Designing a minibinder for the ATP synthase epsilon chain

The target is the ATP synthase epsilon chain from Actinomycetes.

Target sequence: MPIRVAIVSPEQEVWSGDADMVVARTTDGDLGVLPGHVPLLGLLAPGGTVRVKTGGREISASVDGGFISVTHQGVSILAETAKLT

Starting binder: SKLFKRLIINALQNQLEFAKEEGYEEEAEELYEEVEEGEEDEDIEEIIELMEDLGEKDEKRLRDIKALLLFLKKHMGGQAKKFKNVIKKLLRN

The two are predicted to dock like this:
Amino acid sequence: MPIRVAIVSPEQEVWSGDADMVVARTTDGDLGVLPGHVPLLGLLAPGGTVRVKTGGREISASVDGGFISVTHQGVSILAETAKLT
Amino acid sequence: SKLFKRLIINALQNQLEFAKEEGYEEEAEELYEEVEEGEEDEDIEEIIELMEDLGEKDEKRLRDIKALLLFLKKHMGGQAKKFKNVIKKLLRN
């Protein structure tokens, strides 16, 4: 039911956990991911953010130089730079 | 790090597997035939060389990634070049 999410950079796993929703800025615009979203690959927009709604709260990360991978198993955000904001 | 680069390779492999599950299996088989014909664009060959330099020797995985990259080329239009450049940068990092 929830989405398994990982935000990872070369140095570390910046955040991971279960989420109700993920919003990422891609080069094609904002992408909102809910449970059951179809598989997708997207390019992260330069200087964009990823917002994750989890447990009634929201975390956000600044990401650059990477992509978002959506599968039925979860969402991976793999970026050259990533930092919680 | 080598772990991060492996996660990139696994994410790409997973996307091809899920595309086959979502009804693109017939197209995937056509892409594998195209890979067997041996003509590759330069960006695809560069990505494969980077994977081999990282120690990827599984011929099936290399073949699957070639097929995925051809799939992206056909379906992402101008964005396919940008995507391949991002992958190359992440694999070099």

Every structure and binding effect described here is computed, and none is measured.

What happens if we swap the binder's Phe4 to Tyr, where its first helix rests on the target's Val8, Ser9, Pro10 and Leu78? Predicted affinity decreases, and the start remains the running best. No reliable binding arrangement emerges, but the added hydroxyl may be costly to bury in this largely nonpolar patch.

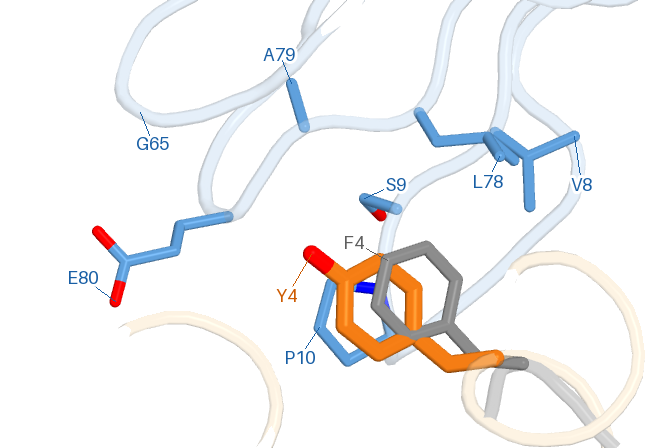
Phe4 to Tyr, with the old side chain gray, the new one orange, and target residues including Val8, Pro10 and Leu78 blue. Only one of the repeated predictions is pictured each time, with dashes for its possible hydrogen bonds; the description keeps to bonds found in a majority of the models.

How about Ser1 to Tyr, at the binder's tip, where serine hydrogen-bonds to the backbone of target Pro10? This design is predicted to bind worse and is dropped. Its placement is uncertain, though a bulky ring probably cannot reproduce serine's short-range bond.

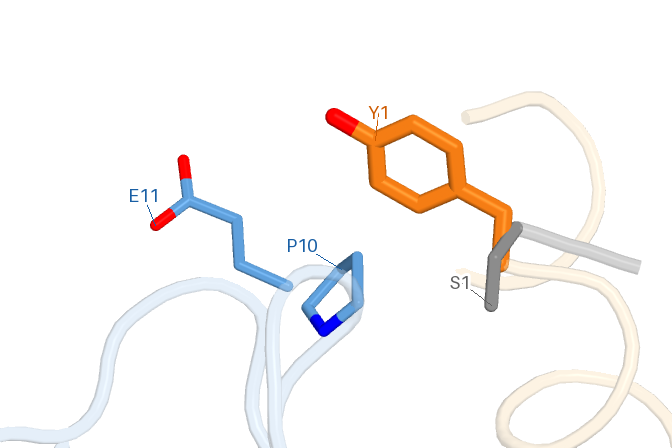
Ser1 to Tyr beside target Pro10 and Glu11.

In the binder's fifth helix, Phe83 lies against target Leu41, Leu43 and Phe67. What does Phe83 to Ile do? Predicted binding hardly changes, so Phe stays. Isoleucine keeps both leucines but misses Phe67, a loss that new contacts elsewhere may offset.

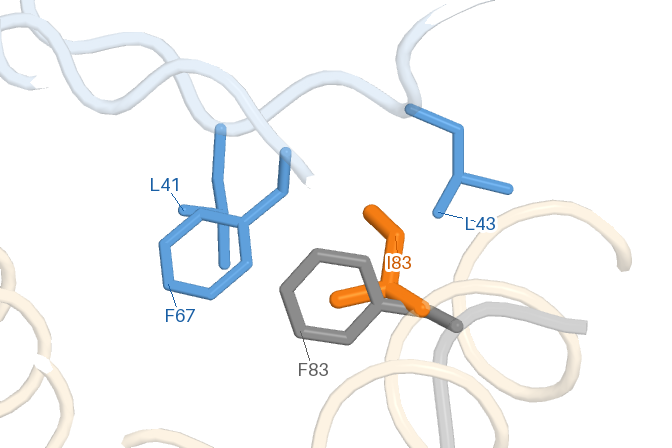
Phe83 to Ile with target Leu41, Leu43 and Phe67.

Back at the target patch of Val8, Ser9, Pro10 and Leu78, how does Phe4 to Met fare? Predicted affinity increases, and this becomes the running best. Methionine touches the same residues, and its flexible, nonpolar chain may fit them better than a rigid ring. Binder Leu7 also reaches Leu78, although a salt bridge and a hydrogen bond to target Glu80 are lost.

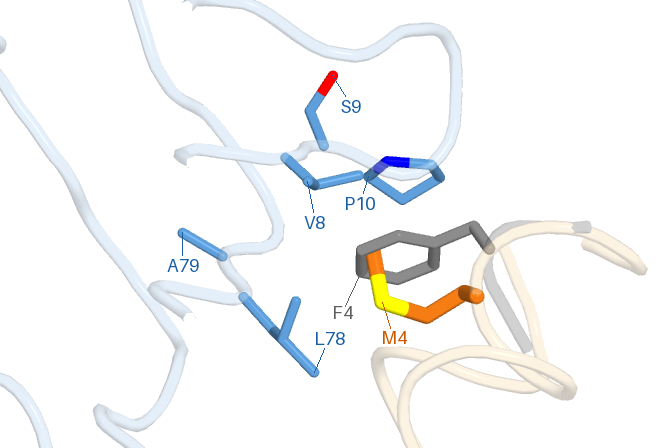
Phe4 to Met among target Val8, Ser9, Pro10 and Leu78.

Suppose we pair Phe18 to Asp, beside target Pro39 and His72, with Phe83 to Leu, against target Leu41, Leu43 and Phe67. What follows? Predicted binding is much stronger, and both swaps join Met4 in the running best. Asp18 keeps the old neighbors, adds target Thr71 and hydrogen-bonds to both the backbone and side chain of His72, while Leu83 retains Leu43 and Phe67. The new bonds are a plausible cause, but neither swap is tested alone.

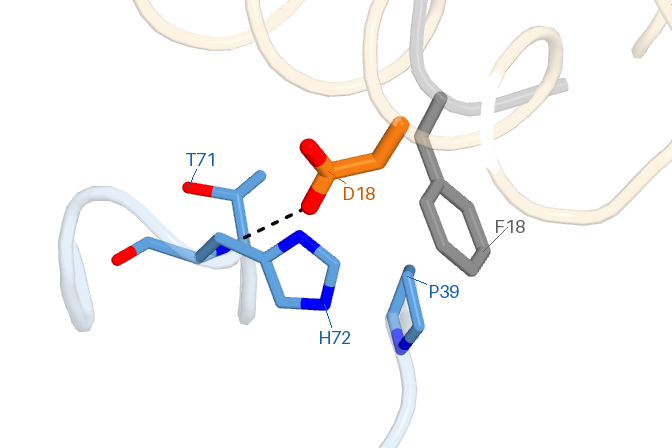
Phe18 to Asp with target Pro39, Thr71 and His72.

On this changed binder, where Ser1 leans on target Pro10, what comes of Ser1 to Tyr? The calculation strongly disfavors it, and serine stays. Again there is no dependable model of the complex, suggesting that tyrosine suits this tip poorly in either background.

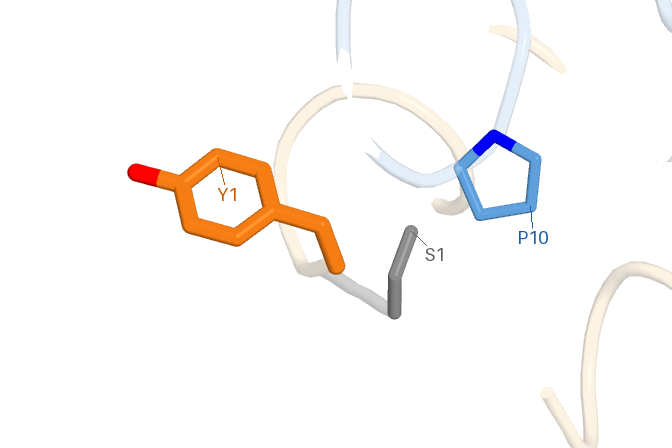
Ser1 to Tyr next to target Pro10.

Binder Lys82 touches target Leu43. What would you expect from Lys82 to Trp? Predicted affinity decreases sharply, so lysine is kept. The binder cannot be placed with confidence. Perhaps a slender chain can lie along the leucine with its charge in water, where a broad ring cannot fit.

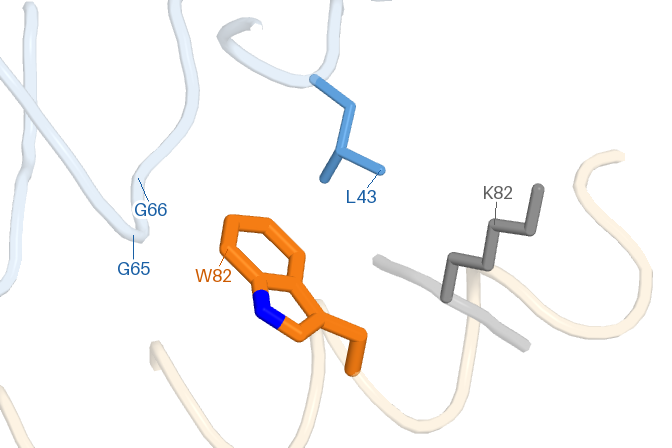
Lys82 to Trp near target Leu43, Gly65 and Gly66.

And Ala11 to Tyr, where the binder's alanine only grazes target Ser69 and Thr71? The swap is predicted to destabilize the complex greatly and is discarded. With no trustworthy structure, we can only infer that the helix runs too close to the target here to admit a ring.

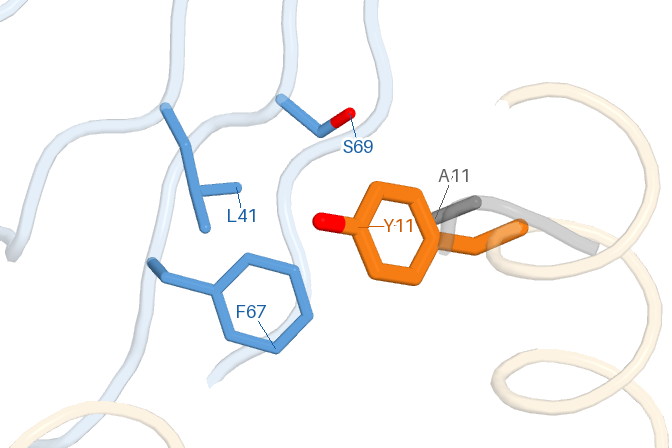
Ala11 to Tyr facing target Leu41, Phe67 and Ser69.

What if Ala11 to Thr, at that same spot, comes with Leu90 to Val, where leucine meets target Phe67, Leu78, Ala79 and Glu80? Predicted binding is far weaker, and neither is kept. The binding geometry is unresolved. Threonine may crowd the interface, valine may fall short of it, and both branch near the backbone, which helices tend to dislike. Their effects cannot be separated.

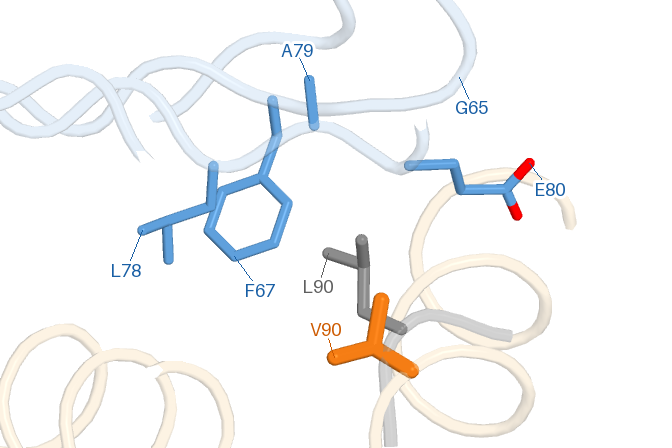
Leu90 to Val with target Phe67, Leu78, Ala79 and Glu80.

Binder Leu7 sits on target Val8 and Leu78. How does Leu7 to His turn out? It is predicted to bind better and becomes the running best. Histidine preserves both contacts and adds a hydrogen bond to target Glu13, so it probably suits a border between nonpolar and charged surface. Binder Ile87 also comes against target Phe67.

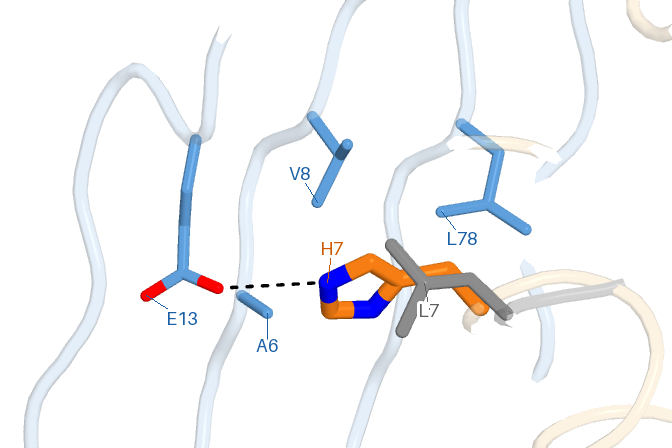
Leu7 to His with target Val8, Glu13 and Leu78.

What about Leu83 to Arg, where leucine covers target Leu43 and Phe67? Predicted affinity decreases steeply, and leucine remains. Arginine finds no lasting partner, and the binder shifts, with its Ile8 leaving Phe67 and its Asp18 leaving target Thr71. The likely problem is a charge placed against nonpolar surface.

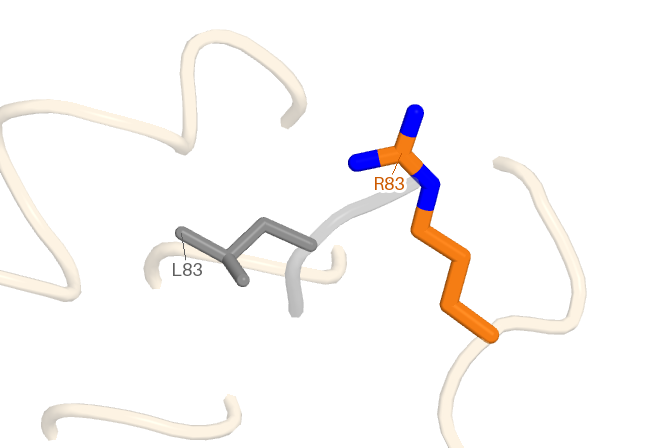
Leu83 to Arg, with the old binder overlaid on the new pose and no target residue near enough to draw.

Binder Glu21 just brushes target His72. Does Glu21 to Asn matter? Predicted binding is about the same, and the running best stands. Asparagine makes no persistent target contact, suggesting that this position contributes little.

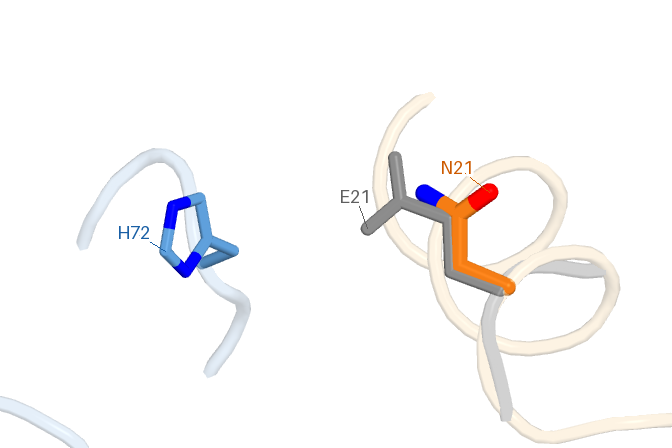
Glu21 to Asn near target His72.

Next, what does Ile87 to Leu do where the binder meets target Phe67? The calculation disfavors it, so isoleucine is retained. Leucine still reaches that ring, but binder Ile8 loses it and binder Val86 loses target Leu43. The different branching seems to disturb neighboring side chains.

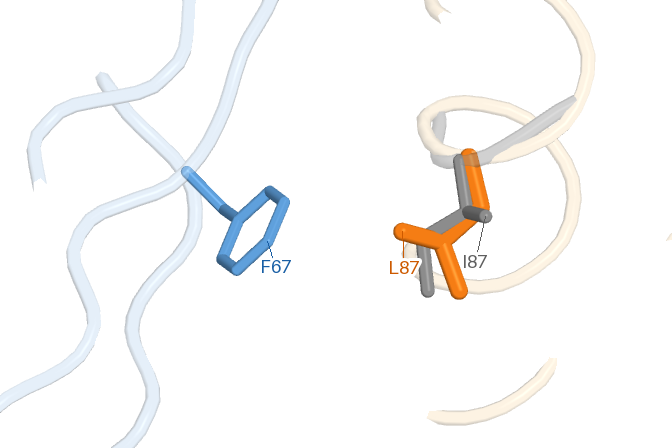
Ile87 to Leu against target Phe67.

From the binder's fourth helix, Leu72 reaches target Leu41. What follows from Leu72 to Ala? Predicted affinity holds roughly level, and the swap is not adopted. Alanine gives up the contact, but binder Met76 meets Leu41 and binder Gln79 hydrogen-bonds to target Thr27, which may compensate.

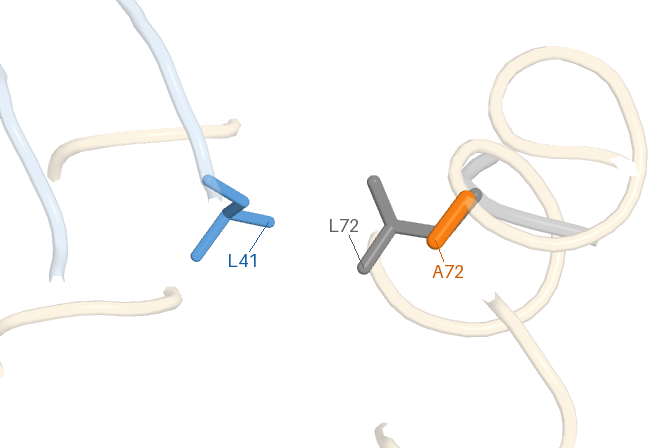
Leu72 to Ala beside target Leu41.

Both ends of the binder touch target Pro10, with Ser1 also bonding to its backbone. How do Ser1 to Leu and Asn93 to Tyr fare together? The design is predicted to bind worse and is set aside. Tyr93 keeps Pro10 and gains a hydrogen bond to target Glu80, while Leu1 loses its hold on the target. That loss may outweigh the gain, though either swap could be responsible.

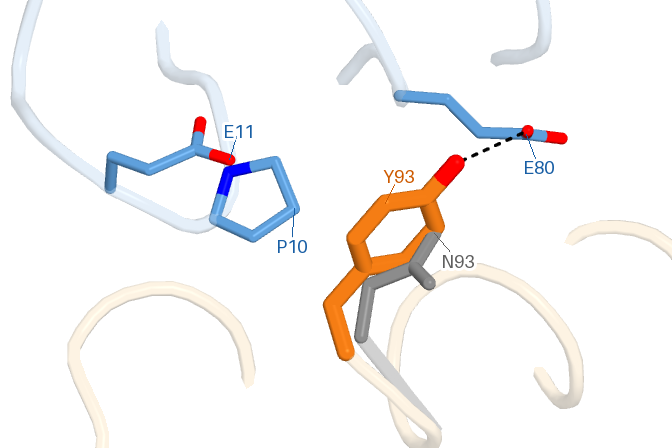
Asn93 to Tyr with target Pro10, Glu11 and Glu80.

What of His7 to Phe, given that histidine contacts target Val8 and Leu78 and bonds to Glu13? The calculation shows no clear preference, so histidine stays. Phenylalanine touches the same residues without the hydrogen bond, so ring packing may serve about as well.

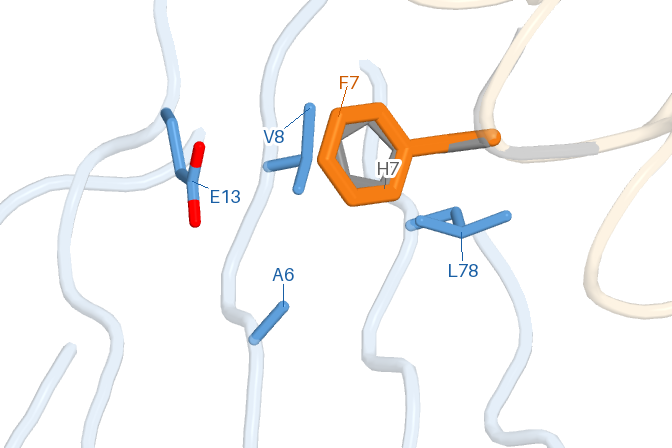
His7 to Phe among target Val8, Glu13 and Leu78.

Binder Gln15 hydrogen-bonds to the target's Ser69 and the backbones of Leu40 and Val70, while touching Leu41 and Thr71. What happens with Gln15 to Asn? Predicted binding is essentially unchanged, and glutamine is kept. The shorter amide loses the backbone bonds but retains the rest, and binder Leu83 gains Leu41. Those bonds may add little net stability, since water can satisfy the same groups.

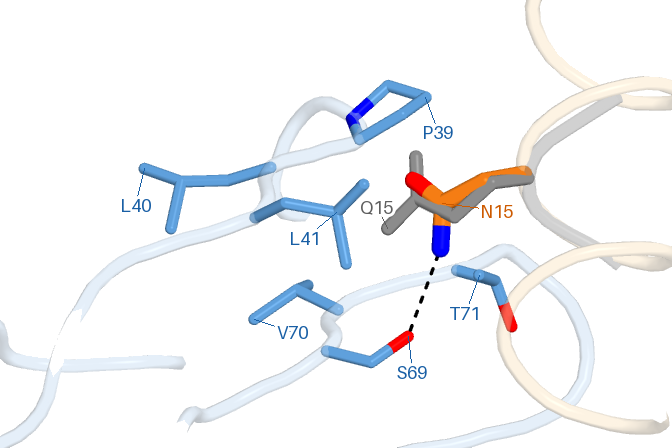
Gln15 to Asn with target Leu40, Leu41, Ser69, Val70 and Thr71.

Binder Ile8 rests against target Phe67. Where does Ile8 to Trp take us? Predicted binding is much weaker, leaving the running best unchanged. No convincing arrangement is found, possibly because tryptophan overfills the space beside the target's ring.

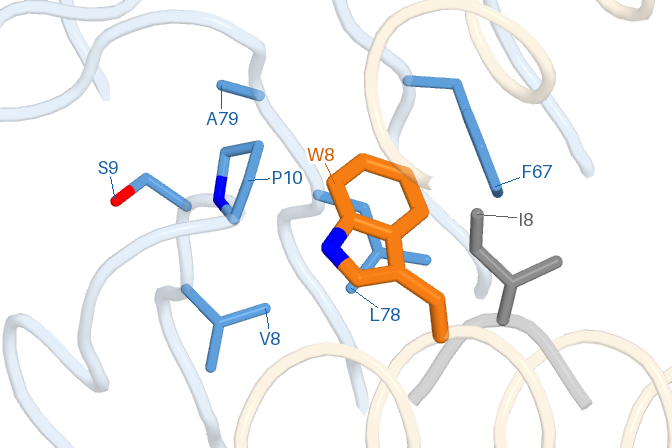
Ile8 to Trp near target Val8, Phe67 and Leu78.

And if we combine Ile8 to Asn with Ile87 to Leu, replacing isoleucines that both touch target Phe67? The pair is predicted to destabilize the complex severely and is rejected. Both new residues still meet Phe67, and Asn8 adds target Leu78, so contacts alone do not explain it. Since Ile87 to Leu costs less by itself, asparagine probably adds a penalty, perhaps from burying its polar amide.

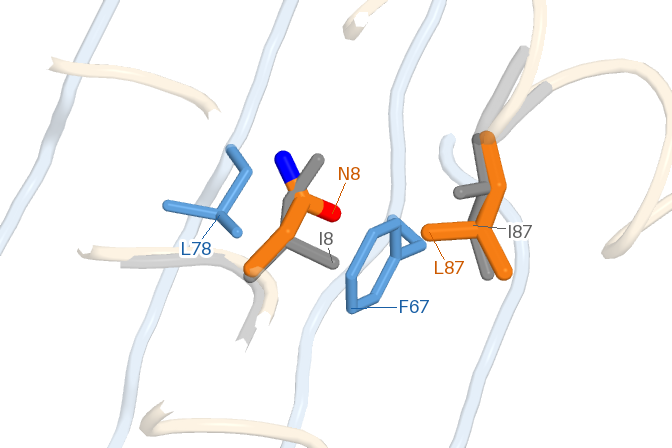
Ile8 to Asn and Ile87 to Leu with target Phe67 and Leu78.

The best design overall carries Phe4 to Met, Leu7 to His, Phe18 to Asp and Phe83 to Leu, and is predicted to bind far better than the start.

Its sequence: SKLMKRHIINALQNQLEDAKEEGYEEEAEELYEEVEEGEEDEDIEEIIELMEDLGEKDEKRLRDIKALLLFLKKHMGGQAKKLKNVIKKLLRN

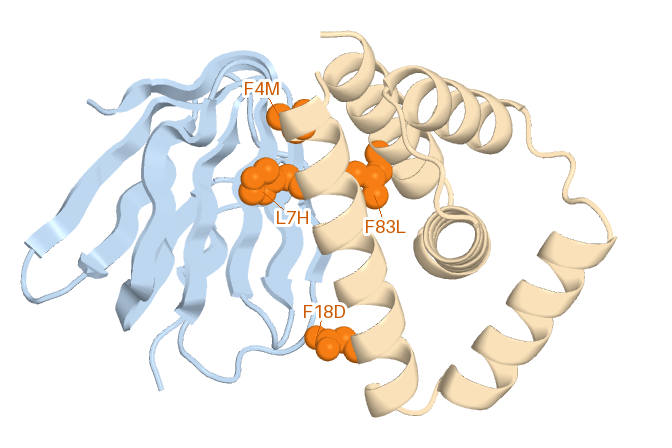
The whole final complex, with the target pale blue, the binder pale orange, and side chains that differ from the start as orange spheres.

So what does this target want? The predictions favor medium-sized nonpolar side chains over its strands: binder Met4 on target Val8 and Leu78, and binder Ile8, Leu83, Ile87 and Leu90 around target Phe67. At the margins, they favor His or Phe at binder position 7 near target Glu13, and Asp18, tested only alongside Leu83, bonding to target His72. Either Gln or Asn serves at binder position 15, opposite target Ser69.

On the binder, the predictions also favor keeping Ser1 and Ala11 small, while positions 21 and 72 tolerate the swaps tried. They argue against tyrosine at 1, 4 or 11, tryptophan at 8 or 82, arginine at 83, leucine at 87 and probably a polar side chain at 8.